Target, a DUF6922 domain-containing protein from Chitinophagaceae: MQGPNLHKRLFWEYDFDRIDWQKESVGIIGRVIERGTEQEWKELIRYYSEQKVISTLKNDIKFLPDYSINDVCHYFKLKPEELLCYIRKQSRPGHWDL

Starting antibody Fv, with heavy (HC) and light (LC) chains each numbered sequentially: VH: QVQLQESGPGLVKPSETLSLTCTVSGGSISIDNQSGGWIRQPPGKGLEWIGSIYANGRANYNPSLKSRVTISVDTSKNQFSLKMNSMTAADTAVYYCARGVYMRESLRRPREFDYFDYWGQGTLVTVSS VL: QSALTQPPSVSGAPGQRVAISCTGSSATIGDLSAVHWYQQLPRTAPKLLIYGADERPSGVPDRFSGSQSGTSASLVITGLQPEDEADYFCQSFDYDTPSLVFGTGTKVTVL

The two are predicted to dock like this:
Amino acid sequence: MQGPNLHKRLFWEYDFDRIDWQKESVGIIGRVIERGTEQEWKELIRYYSEQKVISTLKNDIKFLPDYSINDVCHYFKLKPEELLCYIRKQSRPGHWDL
Amino acid sequence: QVQLQESGPGLVKPSETLSLTCTVSGGSISIDNQSGGWIRQPPGKGLEWIGSIYANGRANYNPSLKSRVTISVDTSKNQFSLKMNSMTAADTAVYYCARGVYMRESLRRPREFDYFDYWGQGTLVTVSS
Amino acid sequence: QSALTQPPSVSGAPGQRVAISCTGSSATIGDLSAVHWYQQLPRTAPKLLIYGADERPSGVPDRFSGSQSGTSASLVITGLQPEDEADYFCQSFDYDTPSLVFGTGTKVTVL
Repeated sequence: MQGPNLHKRLFWEYDFDRIDWQKESVGIIGRVIERGTEQEWKELIRYYSEQKVISTLKNDIKFLPDYSINDVCHYFKLKPEELLCYIRKQSRPGHWDL
Repeated sequence: QVQLQESGPGLVKPSETLSLTCTVSGGSISIDNQSGGWIRQPPGKGLEWIGSIYANGRANYNPSLKSRVTISVDTSKNQFSLKMNSMTAADTAVYYCARGVYMRESLRRPREFDYFDYWGQGTLVTVSS
Repeated sequence: QSALTQPPSVSGAPGQRVAISCTGSSATIGDLSAVHWYQQLPRTAPKLLIYGADERPSGVPDRFSGSQSGTSASLVITGLQPEDEADYFCQSFDYDTPSLVFGTGTKVTVL
């Protein structure tokens, strides 16, 4: 029932009132990583656990902007090669990532 | 350098649908943290954001227009498009496409940026009987 | 839905300083939203002038500067030139709506 304390602006692309915080976790984590404040990153980690956030970044998130990949690697002490989105980006030419 | 060019009809009848296309050219285009935006300007008036389509393929719209606007992309042609239903005389405006940049500045200074760094020349769309 | 208010016009003589305000709210100008500025010369498309409150893109003269504090932003033109006669718009992200929003616009007249 209770969701994380995250600002509505982060989910501009979603139907905010219908967010299932457990089923949508991959998209929510990606959105907060991309557009969230450091405090919102801490809330994300509190709600989902650090282990789930890191696992989602490594294995499930298919796209992040380059600046977000850099932030993830510095914050969590990861190498870019550990992230699915980085591996995918290296193997795809620059296009609209649909 | 990146260039944008609007194309589509200059005259639309009331109640009909406006369809515009923006062609992006001029070397490499990055879709990393970029967007394609549509902005309009009624004659002698200010700028109104219509909507933007982002790198993940999702679009966000001005809430006042959302019910009648669709923005889409055709990656094979390096184009993005605007469809606006139920046109009225109040929709007469110059329509611009633009490339946008969106990002959070940094974790320590987390201001959100969402701005337009390159604009097309604009196309006048008149809604008239 | 303009949540950003600008004076309709300002004027100055060549060489003088003019300032254009952009007044918003905590939802549109604040710790989480940067203000951007566009110059629109007569009968042309807008051109990015300032982004991130105070950053100039390549090719914009350093006589254009921006700042942001509280719920307001300012664009300053020093050494005013005749070619600066244009409309100027601020723009930000409105967190409450949410929506991108442009300011009401300011016409700069060079006397």

Every structure and binding outcome here is computed, and none is measured.

## Mutant 1

HC D32I+I53V+N60V. In CDR-H1, D32 forms a salt bridge with target K89 and hydrogen-bonds to the backbone of target D66. In CDR-H2, I53 grazes target W96 and N60 rests on target W12.

The mutant is expected to be a weaker binder than the starting design. I32 lies against target L64, P65 and K89, V53 loses contact, and V60 adds target E13. Hydrophobic packing probably cannot replace the aspartate's polar bonds.

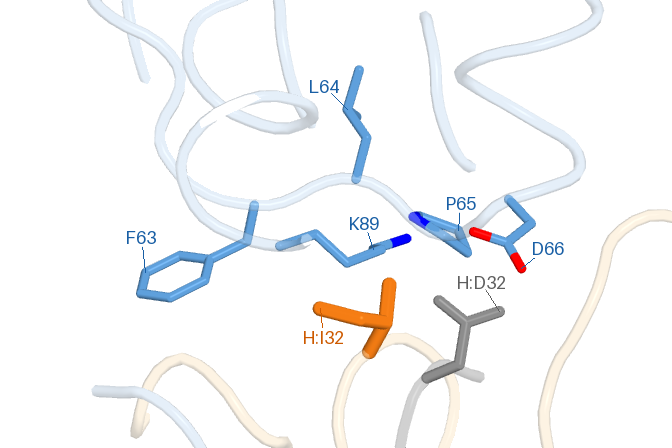
HC D32I by target P65, D66 and K89, with the old side chain gray, the new one orange and the target blue. Only one of the repeated predictions is pictured each time, with dashes for its possible hydrogen bonds; the text goes by what most predictions agree on, which may be fewer bonds.

## Mutant 2

HC Y54H+G57A+L107F. Y54 brushes target W12 and W96, G57 brushes target D97 and L98, and L107 in CDR-H3 packs against target helix residues E38 and W41.

The set is predicted to be harmful. H54 and A57 make only glancing contact. F107 also reaches target D71 and Y75, but HC Y102 loses its hydrogen bond to target E34 and HC M103 leaves target Y67. The bulky ring may displace its own loop.

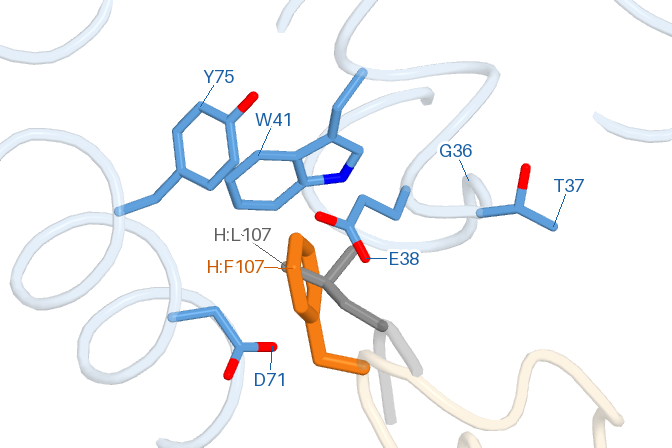
HC L107F among target E38, W41, D71 and Y75.

## Mutant 3

HC G57Y+Y102H. G57 is at the interface edge, while Y102 in CDR-H3 hydrogen-bonds to target E34 and lies against target R35.

By the model, this mutant is less likely to bind. Y57 only skims target W96, H102 scarcely reaches either former partner, and HC E112 loses its salt bridge to target R9. Histidine may be too short to do the tyrosine's job.

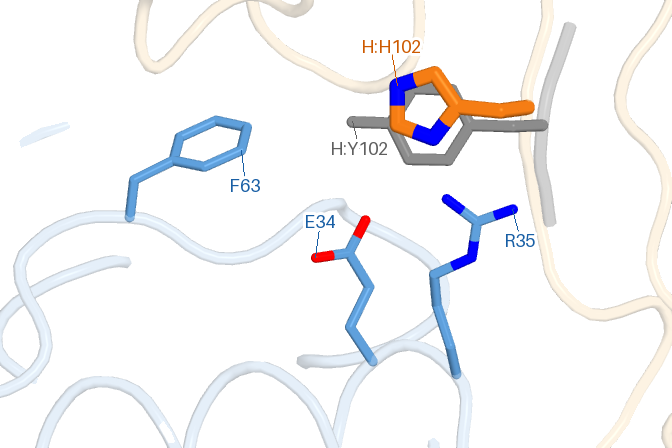
HC Y102H near target E34 and R35.

## Mutant 4

HC R104K+L107A. R104 in CDR-H3 hydrogen-bonds to the backbone of target I33 and G36, pairs with target D71, and packs against target R35 and Y67. L107 covers target E38 and W41.

A much weaker binder is expected, and no reliable complex emerges. Lysine keeps the charge but lacks arginine's spread of hydrogen-bond donors, and alanine gives up most of the packing surface. Either loss could be responsible.

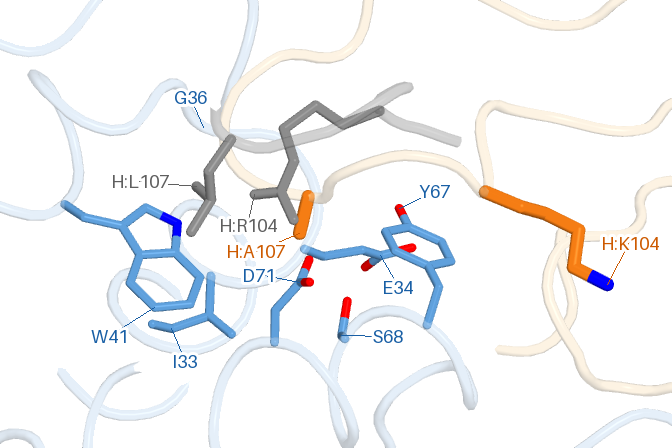
HC R104K+L107A laid onto the earlier pose, with target I33, G36, W41 and D71.

## Mutant 5

HC G57D+L107I. G57 lightly touches the target's C-terminal D97 and L98, and L107 sits on target E38 and W41.

The pair is predicted to be helpful, and this mutant becomes the incumbent. I107 keeps both partners, adds target Y75 and makes a backbone hydrogen bond with target E38. D57 has no stable contact, so a closer fit of the beta-branched isoleucine is the simpler explanation, though an indirect effect on CDR-H2 is possible.

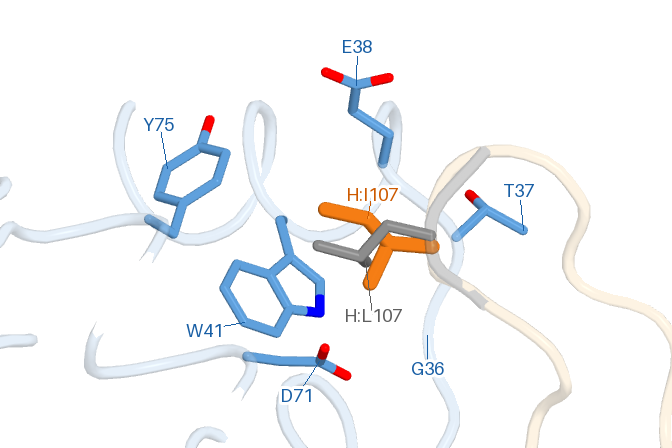
HC L107I beside target E38, W41 and Y75.

## Mutant 6

HC S35Y+G100H and LC Y95I. S35 and G100 make no lasting contact. Y95 in CDR-L3 packs against target H7 and R9 and hydrogen-bonds to the latter.

The substitutions are predicted to be harmless but bring no gain, so the incumbent stays. Y35 grazes target R31, E34 and R35, and H100 remains out of contact. I95 keeps the packing without the hydrogen bond, suggesting that the bond is dispensable.

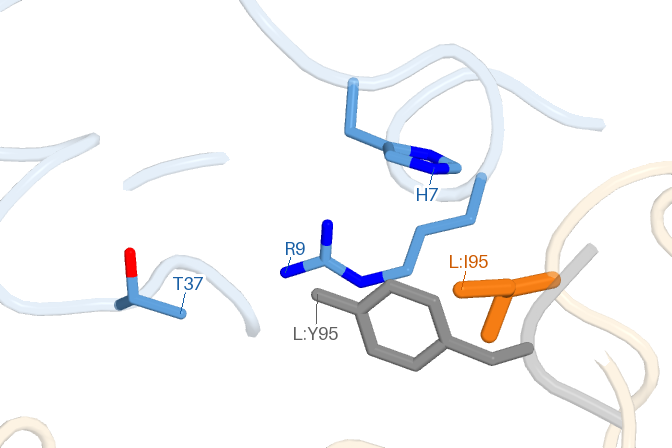
LC Y95I next to target H7 and R9.

## Mutant 7

HC I107L+D114R. I107 contacts target E38, W41 and Y75, and D114 in CDR-H3 forms a salt bridge with target R35.

Binding is far less likely than for the incumbent, by the model. L107 lets go of target Y75, and R114 puts a positive charge beside target R35. Turning attraction into repulsion plausibly adds to the cost of restoring leucine.

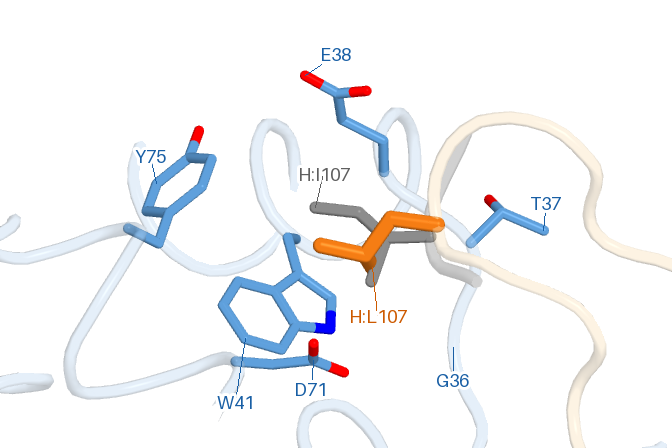
HC I107L with target E38, W41 and Y75.

## Mutant 8

HC R99Y and LC Y95Q+P98W. R99 has no steady target partner. In CDR-L3, Y95 rests on target H7 and R9, and P98 also meets target R9.

The combination is predicted to be very harmful, with no dependable binding pose. Swapping a rigid proline for bulky tryptophan could distort CDR-L3, but the other substitutions may contribute.

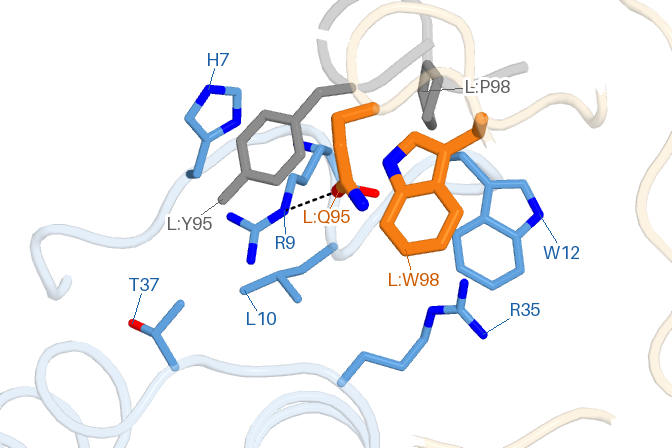
LC P98W+Y95Q near target H7, R9 and W12.

## Mutant 9

HC I29S+R99W+Y102G. I29 in CDR-H1 skims target W96, R99 makes no stable contact, and Y102 engages target E34 and R35.

This is expected to be a weaker binder. W99 gains packing against target W96, while S29 and G102 lose contact. As in mutant 3, removing the tyrosine is a likely cost, and glycine may also loosen the loop.

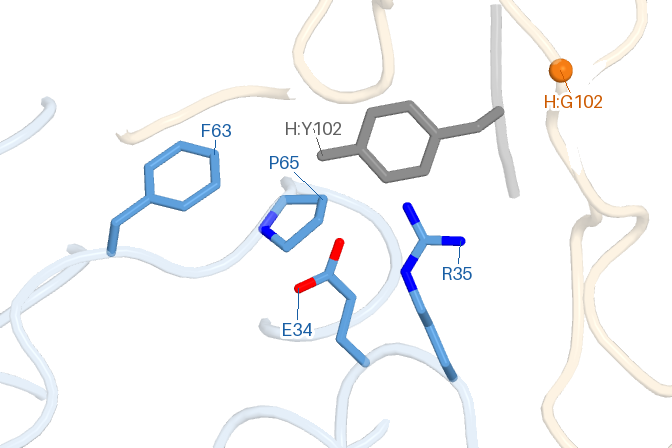
HC Y102G near target E34 and R35.

## Mutant 10

HC S35Y+I107L. S35 has no regular partner, and I107 lies against target E38, W41 and Y75.

The model makes this mutant much less likely to bind. Y35 brushes target W96. L107 keeps the packing partners but loses the backbone hydrogen bond, and HC R58 loses target R31 and E34. Since S35Y was tolerated in mutant 6, suspicion falls on leucine, although neither substitution is tested alone.

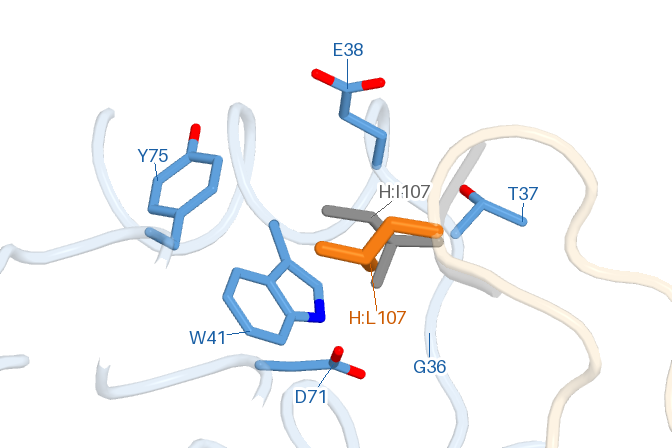
HC I107L against target E38, W41 and Y75.

## Mutant 11

HC D32E+R58G. D32 bonds to target K89 and the backbone of target D66. R58 in CDR-H2 packs against target E13 and R31 and pairs with target E34.

These substitutions are predicted to be severely harmful, leaving no trustworthy pose. Glutamate may be too long for the aspartate's bonding geometry, and glycine removes the arginine's side-chain contacts altogether.

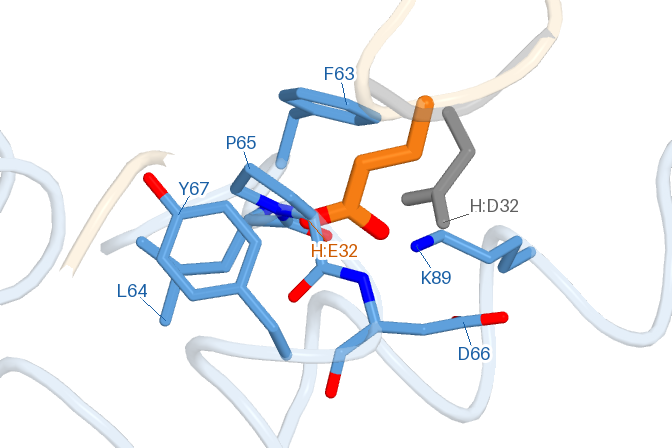
HC D32E laid onto the earlier pose, with target P65, D66 and K89.

## Mutant 12

HC S28R+R104L. S28 in CDR-H1 grazes target G94, H95 and L98. R104 bonds to the backbone of target I33, E34 and G36 and pairs with target D71.

A far weaker binder is expected, and the model finds no convincing complex. Leucine offers neither charge nor side-chain hydrogen bonds. Together with mutant 4, this suggests a need for arginine itself.

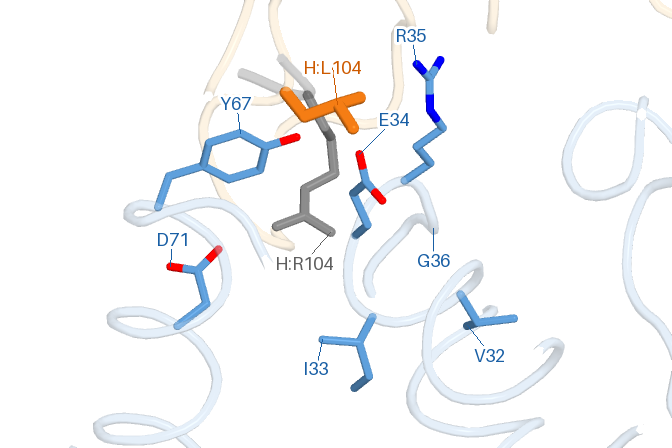
HC R104L among target I33, E34, G36 and D71.

## Mutant 13

HC S28N+Y54H. S28 lies at the fringe of the target's C-terminal loop, and Y54 now packs against target W12.

The mutant is about as likely to bind as the incumbent, by the model, and is not kept. N28 settles on target H95. H54 leaves target W12, but HC W49 and LC F93 take up contact there, which may compensate.

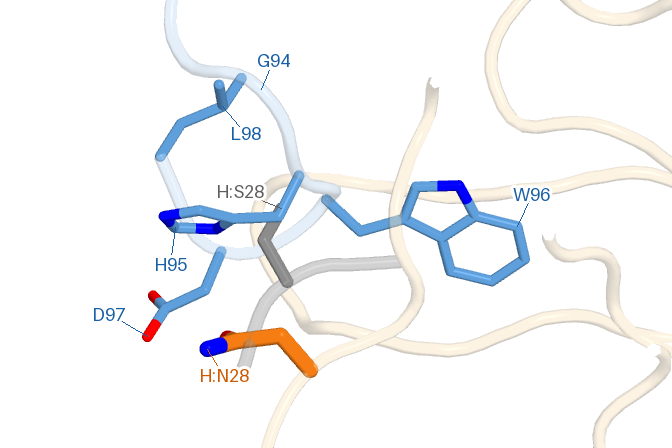
HC S28N near target G94, H95 and W96.

## Mutant 14

HC D32M+Y54A. D32 holds target D66 and K89, and Y54 leans on target W12.

The predicted effect is strongly harmful, and no pose is credible. Methionine cannot form the salt bridge, and alanine removes a ring that histidine at least partly preserved. Isoleucine, glutamate and methionine at HC 32 have all appeared in poorer mutants, always alongside other changes.

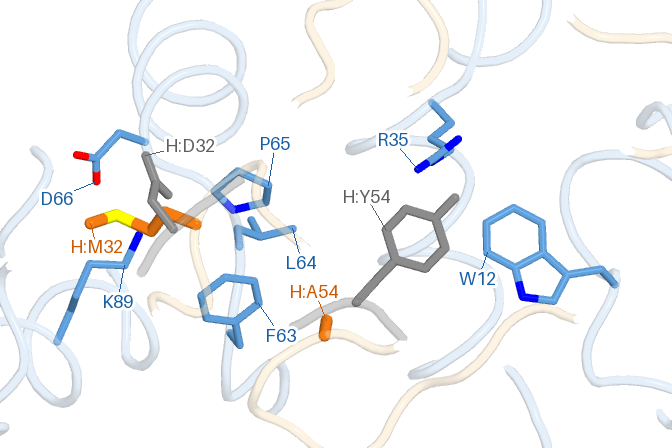
HC D32M+Y54A laid onto the earlier pose, with target W12, D66 and K89.

## Mutant 15

HC N56D+R108Y and LC Y95I. N56 in CDR-H2 packs against target F63, R108 in CDR-H3 just reaches target E38, and Y95 contacts target H7 and R9.

This mutant is expected to be a stronger binder and becomes the incumbent. Y108 packs against target E38, I95 retains both partners, and HC R58 gains a salt bridge with target E13. These gains may outweigh D56 sitting near the like charge of target E34. Y95I came with no gain in mutant 6, which tentatively points to the HC substitutions.

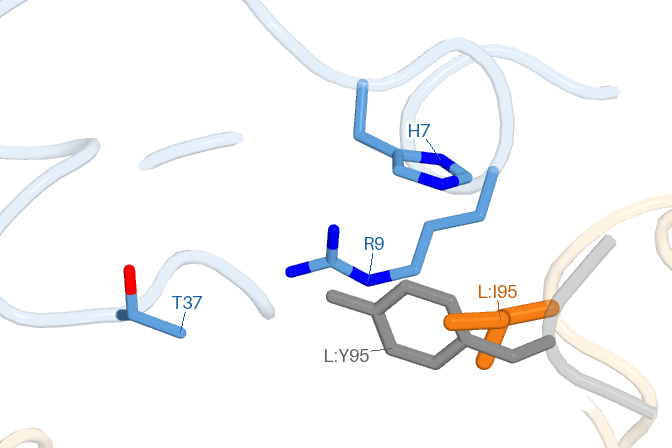
LC Y95I beside target H7 and R9.

## Mutant 16

HC I31S+P110L. I31 in CDR-H1 lies along target G94, H95 and W96, and P110 in CDR-H3 rests on target T37.

Compared with the new incumbent, binding is less likely, by the model. S31 loses target G94, while L110 still meets target T37. Reduced hydrophobic surface or the loss of proline's stiffness could explain the decline.

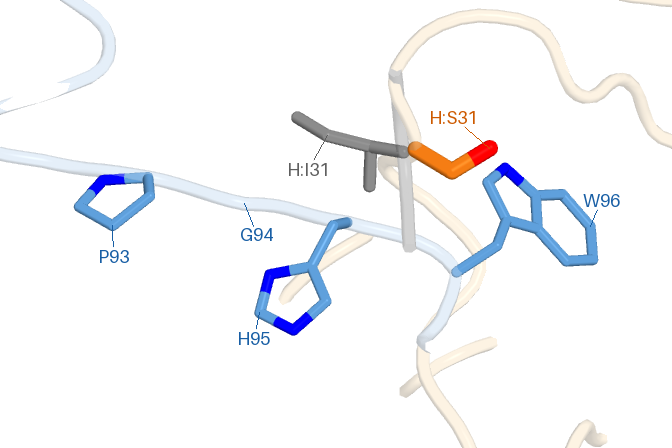
HC I31S along target G94, H95 and W96.

## Mutant 17

HC Q34Y and LC A53G. Q34 in CDR-H1 skims target W96, and A53 in CDR-L2 has no stable contact.

The pair is predicted to be harmless, with no benefit, and the incumbent stands. Neither new residue holds the target, consistent with peripheral positions.

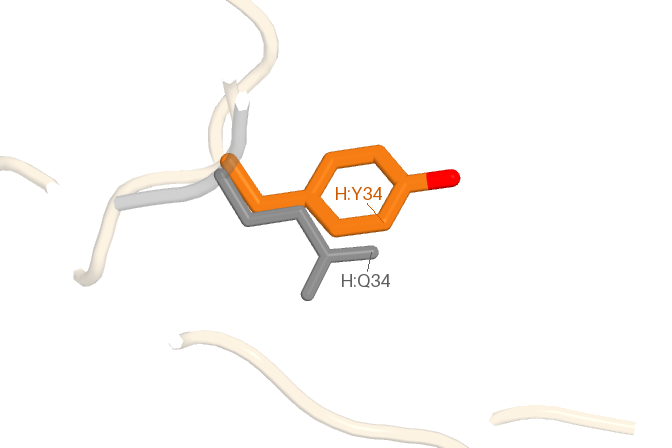
HC Q34Y, with no target residue close enough to draw.

## Final design

The best design is mutant 15, which carries HC N56D+G57D+L107I+R108Y and LC Y95I. It has a confidently modelled interface and is expected to be a much stronger binder than the start.

Final sequence: VH: QVQLQESGPGLVKPSETLSLTCTVSGGSISIDNQSGGWIRQPPGKGLEWIGSIYADDRANYNPSLKSRVTISVDTSKNQFSLKMNSMTAADTAVYYCARGVYMRESIYRPREFDYFDYWGQGTLVTVSS VL: QSALTQPPSVSGAPGQRVAISCTGSSATIGDLSAVHWYQQLPRTAPKLLIYGADERPSGVPDRFSGSQSGTSASLVITGLQPEDEADYFCQSFDIDTPSLVFGTGTKVTVL

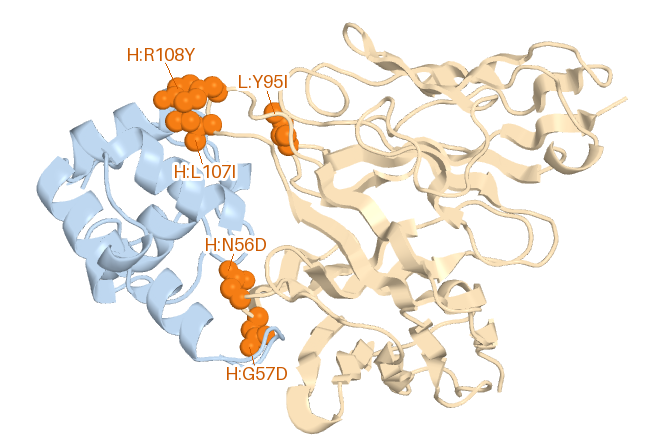
The final complex, with the target pale blue, the binder pale orange and side chains that differ from the start as orange spheres.

## What the target wants

Every mutant combines substitutions, so preferences at single positions are inferences.

The predictions favor an interface centered on CDR-H3: arginine at HC 104 for the target backbone around I33 to G36 and for target D71, tyrosine at HC 102 against target E34 and R35, and acidic HC E112 and D114 facing target R35. At HC 107, isoleucine appears to suit target E38, W41 and Y75 better than leucine or phenylalanine. HC Y108 may add useful packing.

Around this core, they favor aspartate at HC 32 for target K89 and the D66 backbone, hydrophobic HC I31 along target G94 to W96, and HC R58 beside target E13. In CDR-L3, isoleucine or tyrosine at LC 95 serves target H7 and R9, with LC P98 against target R9 and W12.

The predictions argue against replacing HC R104 or D32, even with the same charge, shrinking HC Y102, placing a positive residue at HC 114, or exchanging the prolines at HC 110 and LC 98 for bulkier residues. Extra contacts alone do not ensure better predicted binding, especially when existing polar bonds are lost.